Student: The target is the cell division ATP-binding protein FtsE from Alphaproteobacteria.

Target sequence: MIRFENVGLRYGTEAEVLRDISFTLRPGSFHFLTGASGAGKSSLLKLMYLAHRPSRGLVTLFGRDMALATRRDLPELRRQIGVVFQDFALLDHLSALDNVALPLRMAGTREADVVAHCSEILRWVGLGGHLHAKPSTLSGGQKQRVAIARSVINRPRLLLADEPTGNVDDGIGMRLLYLFEELYKLGTTVVIATHNEALIRRFDHPRLHLDNGRLLVLPPRGNRGQDGRGQDGRLQDARPNDQQWE

Starting minibinder sequence: MKELVQEIIEKVKKRGSFNPIEAQVLAYLIRKGLATKENIEEIKELIKKAPDWVKDDLIPYVQ

The predicted pose of the binder on its target:
């Protein structure tokens, strides 16, 4: 899926932000990306979604050496990567449905299929009553659910989230993590950058931990083979719905 | 959809950078003929300071 080998990243002439980063993500894995503010989390994510090239080292994405990728290769590769941003990154002149539709429309999908697929995914994230709402009328939790739907509408192989709960309250943040958990169970490879220790303890996945630009891969702390549903007693339903969010 | 080009330009100006969604959508909108000549000139200025991945996506359309 993804492989980093001795990757370094420097912006201009400054000291390296990332230093000898090596790790592998297997298809269908789930990792938290952790570390203090300024440890390099956003820079590492930008390498994963192809917004920056490494200054040194090797990045392999989807079995492909990224040093050999041409300009023409990048759009197809980026379509296989979904990204969720802390500030939602929604386009204010577009409805919820039209924001979700962007990846399909840019890929040339038939309009009848666009509307059908986008309506279905928005119902799945609990926004069936808000298809035509503009972002200005949505809560932070609703905006993030639109952004998640947009990020997965074209069925990416990799889903990256940068502090996806940072602008929502803790209750909504928990529900968003359950949504990412469902995507993971359906086979999506998931990486979530977060500093929220309660969520990290609750969902007990391996961690990519950054400290001063260096990476340590930490195993689950006490995952007893549970997904957190049957054992928690709080998660009896595997799918969110509109009532759970409002 | 023409308002969308201007929305993206203003967001990039305010933030000082592109995100991947904005670069891809701008490239698509320009290709569809939905950007004005004034929009194209503003985008040219914005991409001068942008990373190579943004330039790769947009330069073919703003020549």
């Amino acid at each position: 899926m993804i492989r980093f080998e001795n990757v370094g990243l420097r912006y201009g002439t400054e000291a390296e932000v990332l230093r000898d980063i090596s790790f592998t993500l297997r298809p269908g894995s789930f990792h938290f990306l952790t570390g203090a503010s300024g440890a390099g989390k956003s820079s590492l994510l930008k390498l994963m979604y192809l917004a920056h090239r490494p200054s040194r080292g090797l990045v392999t994405l989807f079995g492909r050496d990224m040093a050999l990728a041409t300009r023409r290769d990048l759009p197809e590769l980026r379509r296989q990567i979904g990204v969720v941003f802390q500030d939602f990154a929604l386009l204010d002149h577009l409805s919820a449905l039209d924001n979700v539709a962007l990846p399909l429309r840019m890929a040339g999908t038939r309009e009848a299929d666009v509307v059908a697929h986008c309506s279905e995914i928005l119902r799945w994230v609990g926004l069936g009553g808000h298809l035509h709402a503009k972002p200005s009328t949505l809560s932070g939790g609703q905006k993030q659910r639109v952004a998640i739907a947009r990020s997965v509408i074209n069925r990416p192989r990799l889903l990256l989230a940068d502090e996806p709960t940072g602008n929502v309250d803790d209750g909504i943040g928990m529900r968003l993590l359950y949504l990412f958990e469902e995507l993971y169970k359906l086979g999506t490879t998931v990486v979530i950058a977060t500093h929220n220790e309660a969520l990290i303890r609750r969902f007990d996945h391996p961690r990519l931990h950054l400290d001063n630009g260096r990476l340590l891969v930490l195993p689950p702390r006490g995952n007893r083979g549970q997904d957190g549903r049957g054992q928690d007693g709080r998660l009896q339903d595997a799918r969110p719905n509109d009532q759970q969010w409002e | 959809m023409k308002e969308l080009v201007q929305e993206i330009i203003e967001k990039v100006k305010k933030r000082g950078s592109f995100n991947p969604i904005e670069a891809q959508v701008l490239a698509y909108l320009i290709r569809k003929g939905l950007a004005t000549k004034e929009n194209i000139e503003e985008i040219k200025e914005l991409i001068k300071k942008a990373p190579d991945w943004v330039k790769d996506d947009l330069i073919p359309y703003v020549q």

Tutor: Every structure here, and every verdict on binding, is computed rather than measured.

Student: Does M1→A reduce the binder's affinity for the target?

Tutor: No, predicted affinity seems steady. M1, at the tip of the binder chain, only grazes the target's L94, and alanine makes no lasting contact, so there is apparently little to lose. The starting sequence remains the working design.

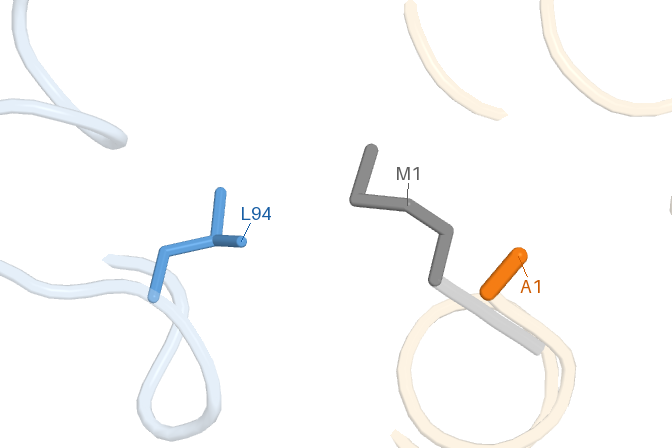
M1→A beside the target's L94, with the old side chain gray, the new one orange and the target residue blue. In every panel, a dashed line is a polar contact in that particular model; the description keeps to bonds found in a majority of the models.

Student: Tell me what D56→L does to affinity.

Tutor: Leaves it about unchanged, as modelled. In the binder's fourth helix, D56 forms a salt bridge with the target's R71. Leucine gives that up but rests against the target's R71 and L74, while binder W53 gains contact with target H52. The added packing may offset the lost charge pair. We keep D56.

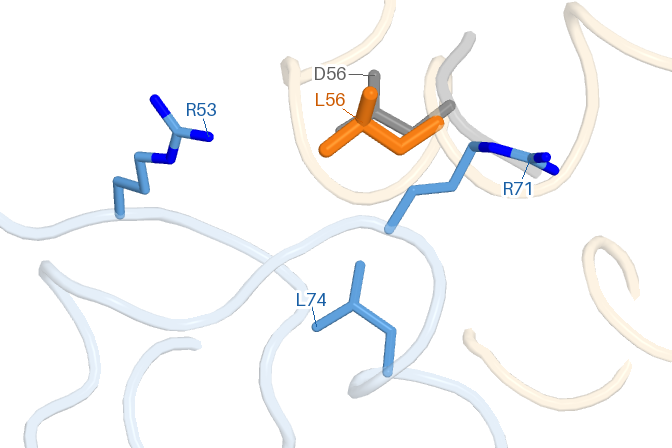
D56→L with the target's R53, R71 and L74.

Student: Would E7→K be a step backward for this binder?

Tutor: Yes, predicted binding worsens. E7, in the binder's first helix, lies against the target's L91, D92 and H93, hydrogen bonding to the backbone of the last two and to the H93 side chain. Lysine keeps only packing with H93, and neighbouring binder residues E3, L4 and K11 lose contacts too. A positive charge looks attractive beside D92, but the hydrogen bonds seem to matter more.

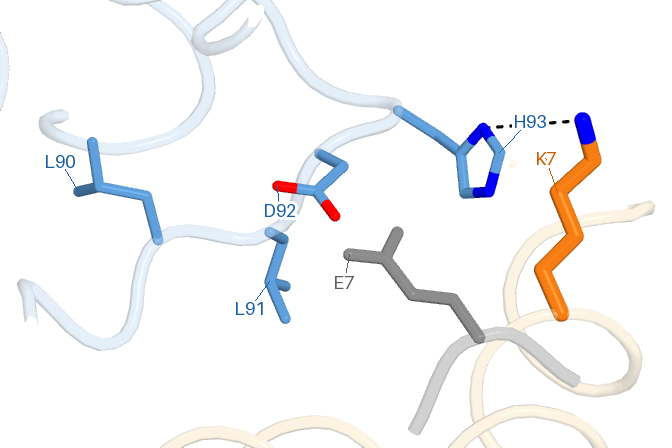
E7→K with target residues L90 to H93.

Student: Do K11→L and D56→Q together reduce affinity?

Tutor: Yes, predicted affinity drops sharply. The binder's K11, also in the first helix, hydrogen bonds to the target's L90 backbone and pairs with its D92. Leucine can do neither and merely brushes target L91. Glutamine at 56 still touches target R71 but loses the salt bridge. Since D56→L tolerates that loss, I suspect K11→L, though neither swap is tested alone. Both are dropped.

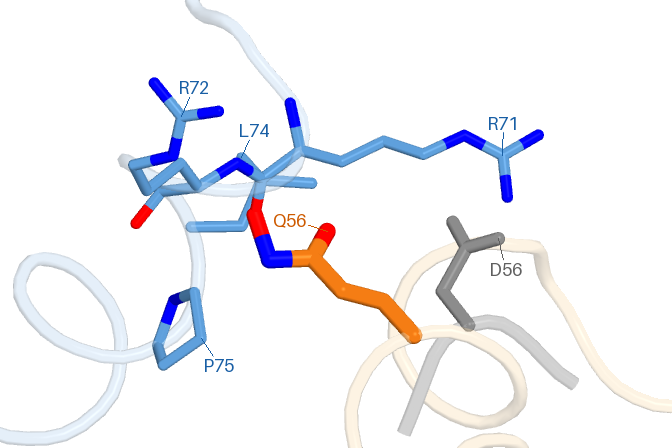
D56→Q with the target's R71, R72, L74 and P75.

Student: What does L4→Y do to affinity?

Tutor: Lowers it greatly, in the prediction. L4, in the binder's first helix, nestles against the target's L91 and L94. With tyrosine, the binder cannot be placed reliably, so there are no new contacts to interpret. Perhaps a larger ring with a polar tip fits poorly against those leucines.

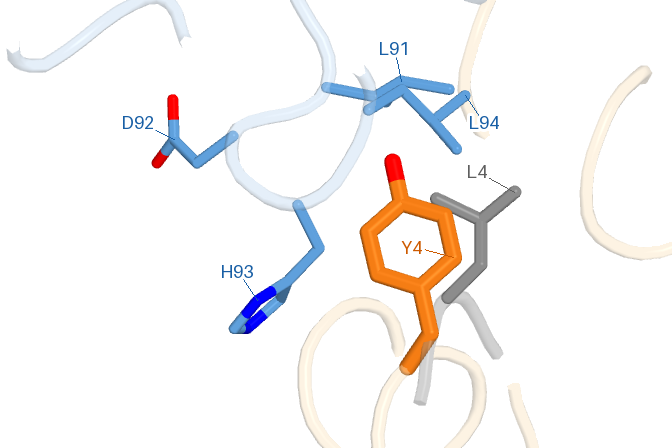
L4→Y with target residues L91 to L94.

Student: Would E7→Q with Y28→M be a step backward?

Tutor: Yes, a large one for predicted binding, and this variant's position on the target is uncertain too. It changes both the glutamate that holds the target's D92 and H93 and the ring in the binder's second helix that leans on the target's R105 and M106. Either loss could contribute, and I can't separate them.

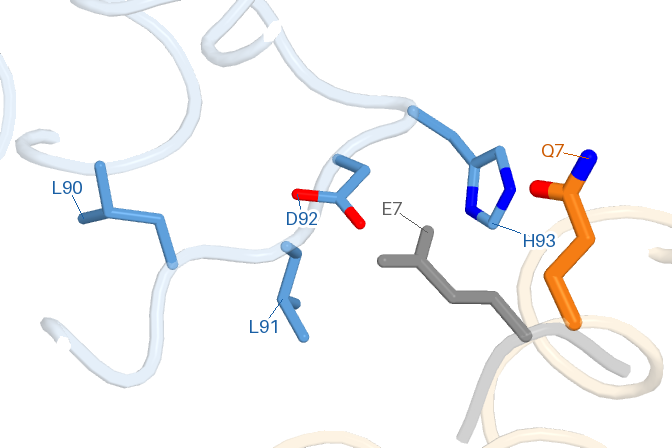
E7→Q with target residues L90 to H93.

Student: Does E7→F reduce affinity?

Tutor: Yes, computed affinity seems to decrease. Phenylalanine touches the target's H93, but its ring makes none of glutamate's hydrogen bonds, and the binder's E3, L4 and K11 again lose contacts. Hydrophobic bulk appears a poor substitute here. The working design is still the starting sequence.

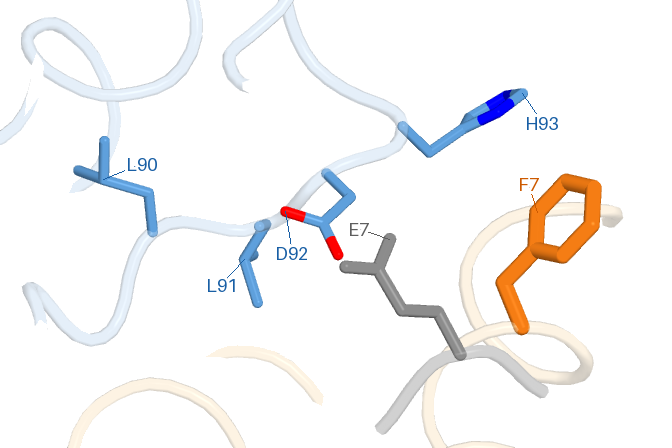
E7→F with target residues L90 to H93.

Student: Tell me what D56→E does to affinity.

Tutor: Raises it, by the prediction. Where aspartate pairs with the target's R71, glutamate pairs with its R53. The charge is the same, but one more carbon may let it reach the arginines of this patch more comfortably. E56 joins the working design.

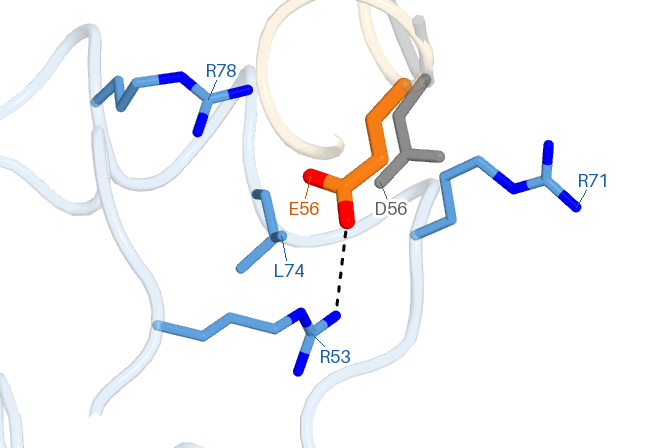
D56→E with the target's R53, R71, L74 and R78.

Student: Would E56→R then be a step backward?

Tutor: Yes, binding is expected to worsen. Arginine rests against the target's R71, but it forfeits the salt bridge and brings positive charge near the target's R53 and R78. Repulsion is a likely cause, and E56 stays.

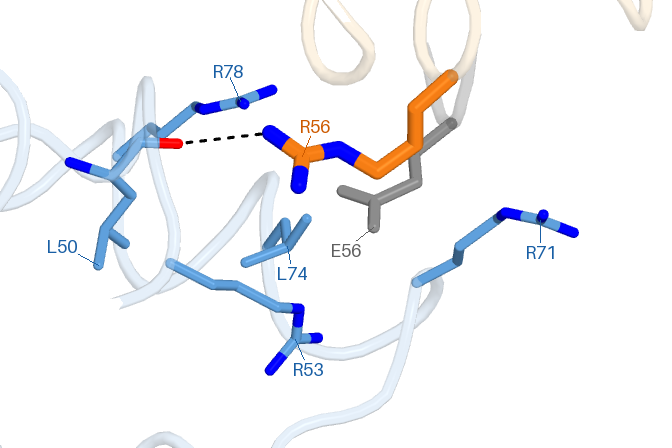
E56→R with the target's L50, R53, R71, L74 and R78.

Student: Does Y28→W reduce affinity?

Tutor: No, predicted affinity seems to increase. Tryptophan meets the same target residues as tyrosine, R105 and M106, and its broader ring may cover their long side chains better. Elsewhere, binder N19 gains contacts with target D87 and A89, and binder P20 with target V83. However, binder V25 leaves target L91 and E56 loses its bridge to target R53, so the cause is hard to pin down. W28 is carried forward.

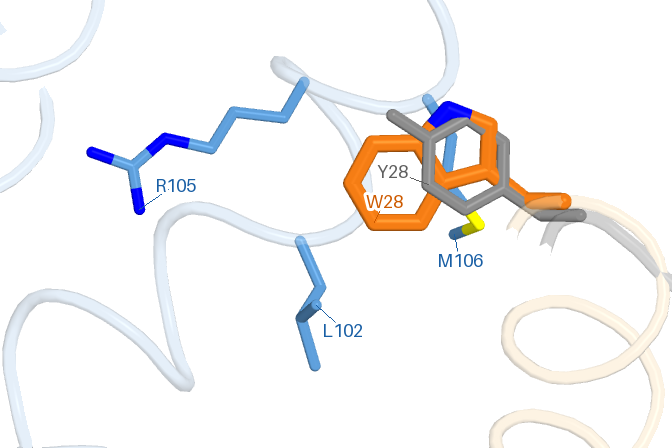
Y28→W with the target's L102, R105 and M106.

Student: Tell me what N19→R and D57→E do together.

Tutor: They raise predicted affinity. In a binder loop, N19 hydrogen bonds to the target's D87 and touches its A89. Arginine keeps the A89 contact, forms a salt bridge with D87 and reaches target F85. In the fourth helix, E57 does what D57 does, touching target P75 and pairing with target R78. Binder I21 also gains target L102, while P20 lets go of target V83. Both swaps enter the working design, and neither can take sole credit.

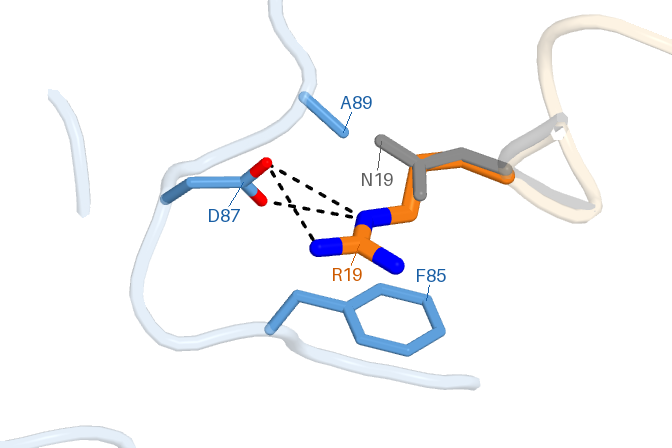
N19→R with the target's F85, D87 and A89.

Student: Would R19→D be a step backward?

Tutor: No, the prediction is more like standing still. Aspartate keeps contact with the target's A89 but loses its F85 and the D87 salt bridge. Binder P20 regains target V83 as I21 loses target L102. The contacts don't explain why reversing the charge costs so little, but that bridge appears dispensable. We keep R19.

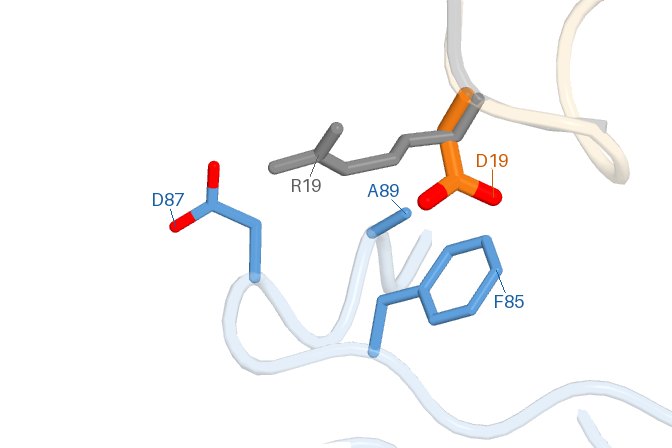
R19→D with the target's F85, D87 and A89.

Student: Does E7→H reduce affinity?

Tutor: Yes, modelled affinity falls. Histidine still touches and hydrogen bonds to the target's H93, but the bonds to the target backbone disappear. Binder E3 also loses H93, and binder R15 its salt bridge with target D87. Lysine, phenylalanine and histidine all give up those backbone bonds, which suggests they are glutamate's main contribution. E7 stays.

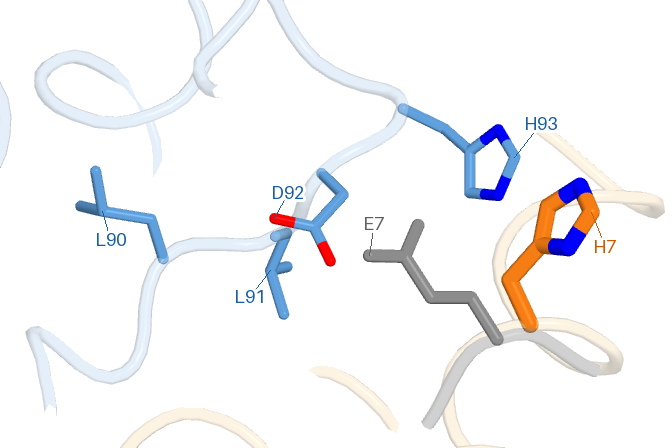
E7→H with target residues L90 to H93.

Student: What do R19→N and W53→Y together do to affinity?

Tutor: Lower it greatly, as computed. Asparagine keeps contact with the target's F85 but loses its A89 and D87. Tyrosine at 53, in the binder's fourth helix, sits against target A51 just as tryptophan does. Binder I21 loses target L102, while binder D52 gains a salt bridge with target R53. Since position 19 tolerates aspartate, the smaller ring at 53 is a suspect, but no variant isolates it and its contacts offer no explanation. Neither swap is kept.

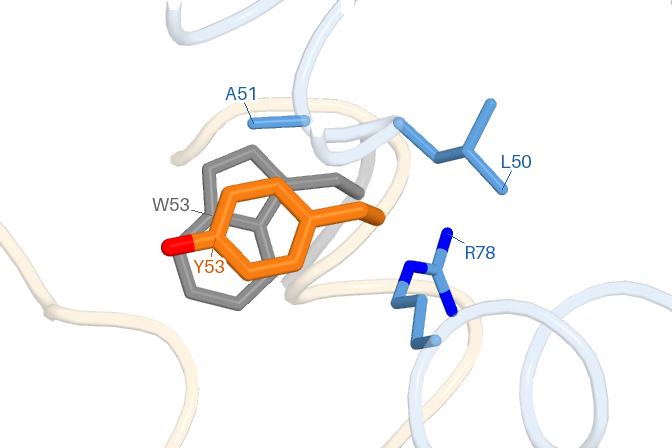
W53→Y with the target's L50, A51 and R78.

Student: Would D52→N be a step backward?

Tutor: No, predicted binding holds about level. D52, in the binder's fourth helix, forms a salt bridge with the target's R71, which asparagine hardly reaches. Binder W53 gains contact with target Y49, possibly compensating. The working design keeps D52.

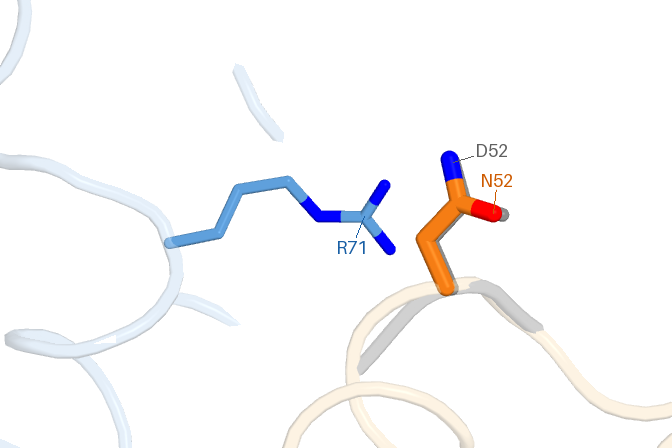
D52→N with the target's R71.

Student: Which design comes out best overall?

Tutor: The one carrying N19→R, Y28→W, D56→E and D57→E. Its predicted binding is far better than the starting design's, and its interface is modelled with confidence.

Final sequence: MKELVQEIIEKVKKRGSFRPIEAQVLAWLIRKGLATKENIEEIKELIKKAPDWVKEELIPYVQ

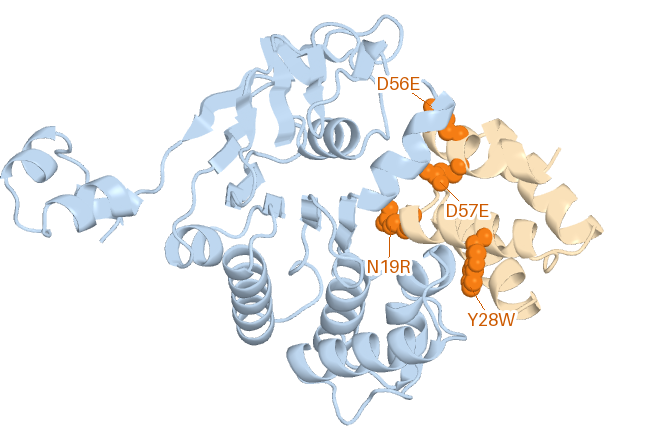
The final complex, with the target pale blue, the binder pale orange and the side chains that differ from the start as orange spheres.

Student: So what does this target want from a binder?

Tutor: Along the target's loop from L90 to L94, the predictions favor a binder with glutamate at 7 to bond to the backbone, leucine at 4 and probably lysine at 11. In the binder's second helix, they prefer tryptophan to tyrosine at 28, against the target's R105 and M106. The binder's P20, I21 and V25 add hydrophobic packing, though no variant tests them.

Facing the target's arginines, they favor glutamate at 56, which pairs with R71 and R78 in the final model, with another acid beside it at 57. Tryptophan at binder position 53 is the cautious choice, while positions 1, 19 and 52 show some freedom. They argue against a positive charge at 56, tyrosine at 4, and any swap at 7 that gives up the backbone hydrogen bonds, even one that looks like a better charge match.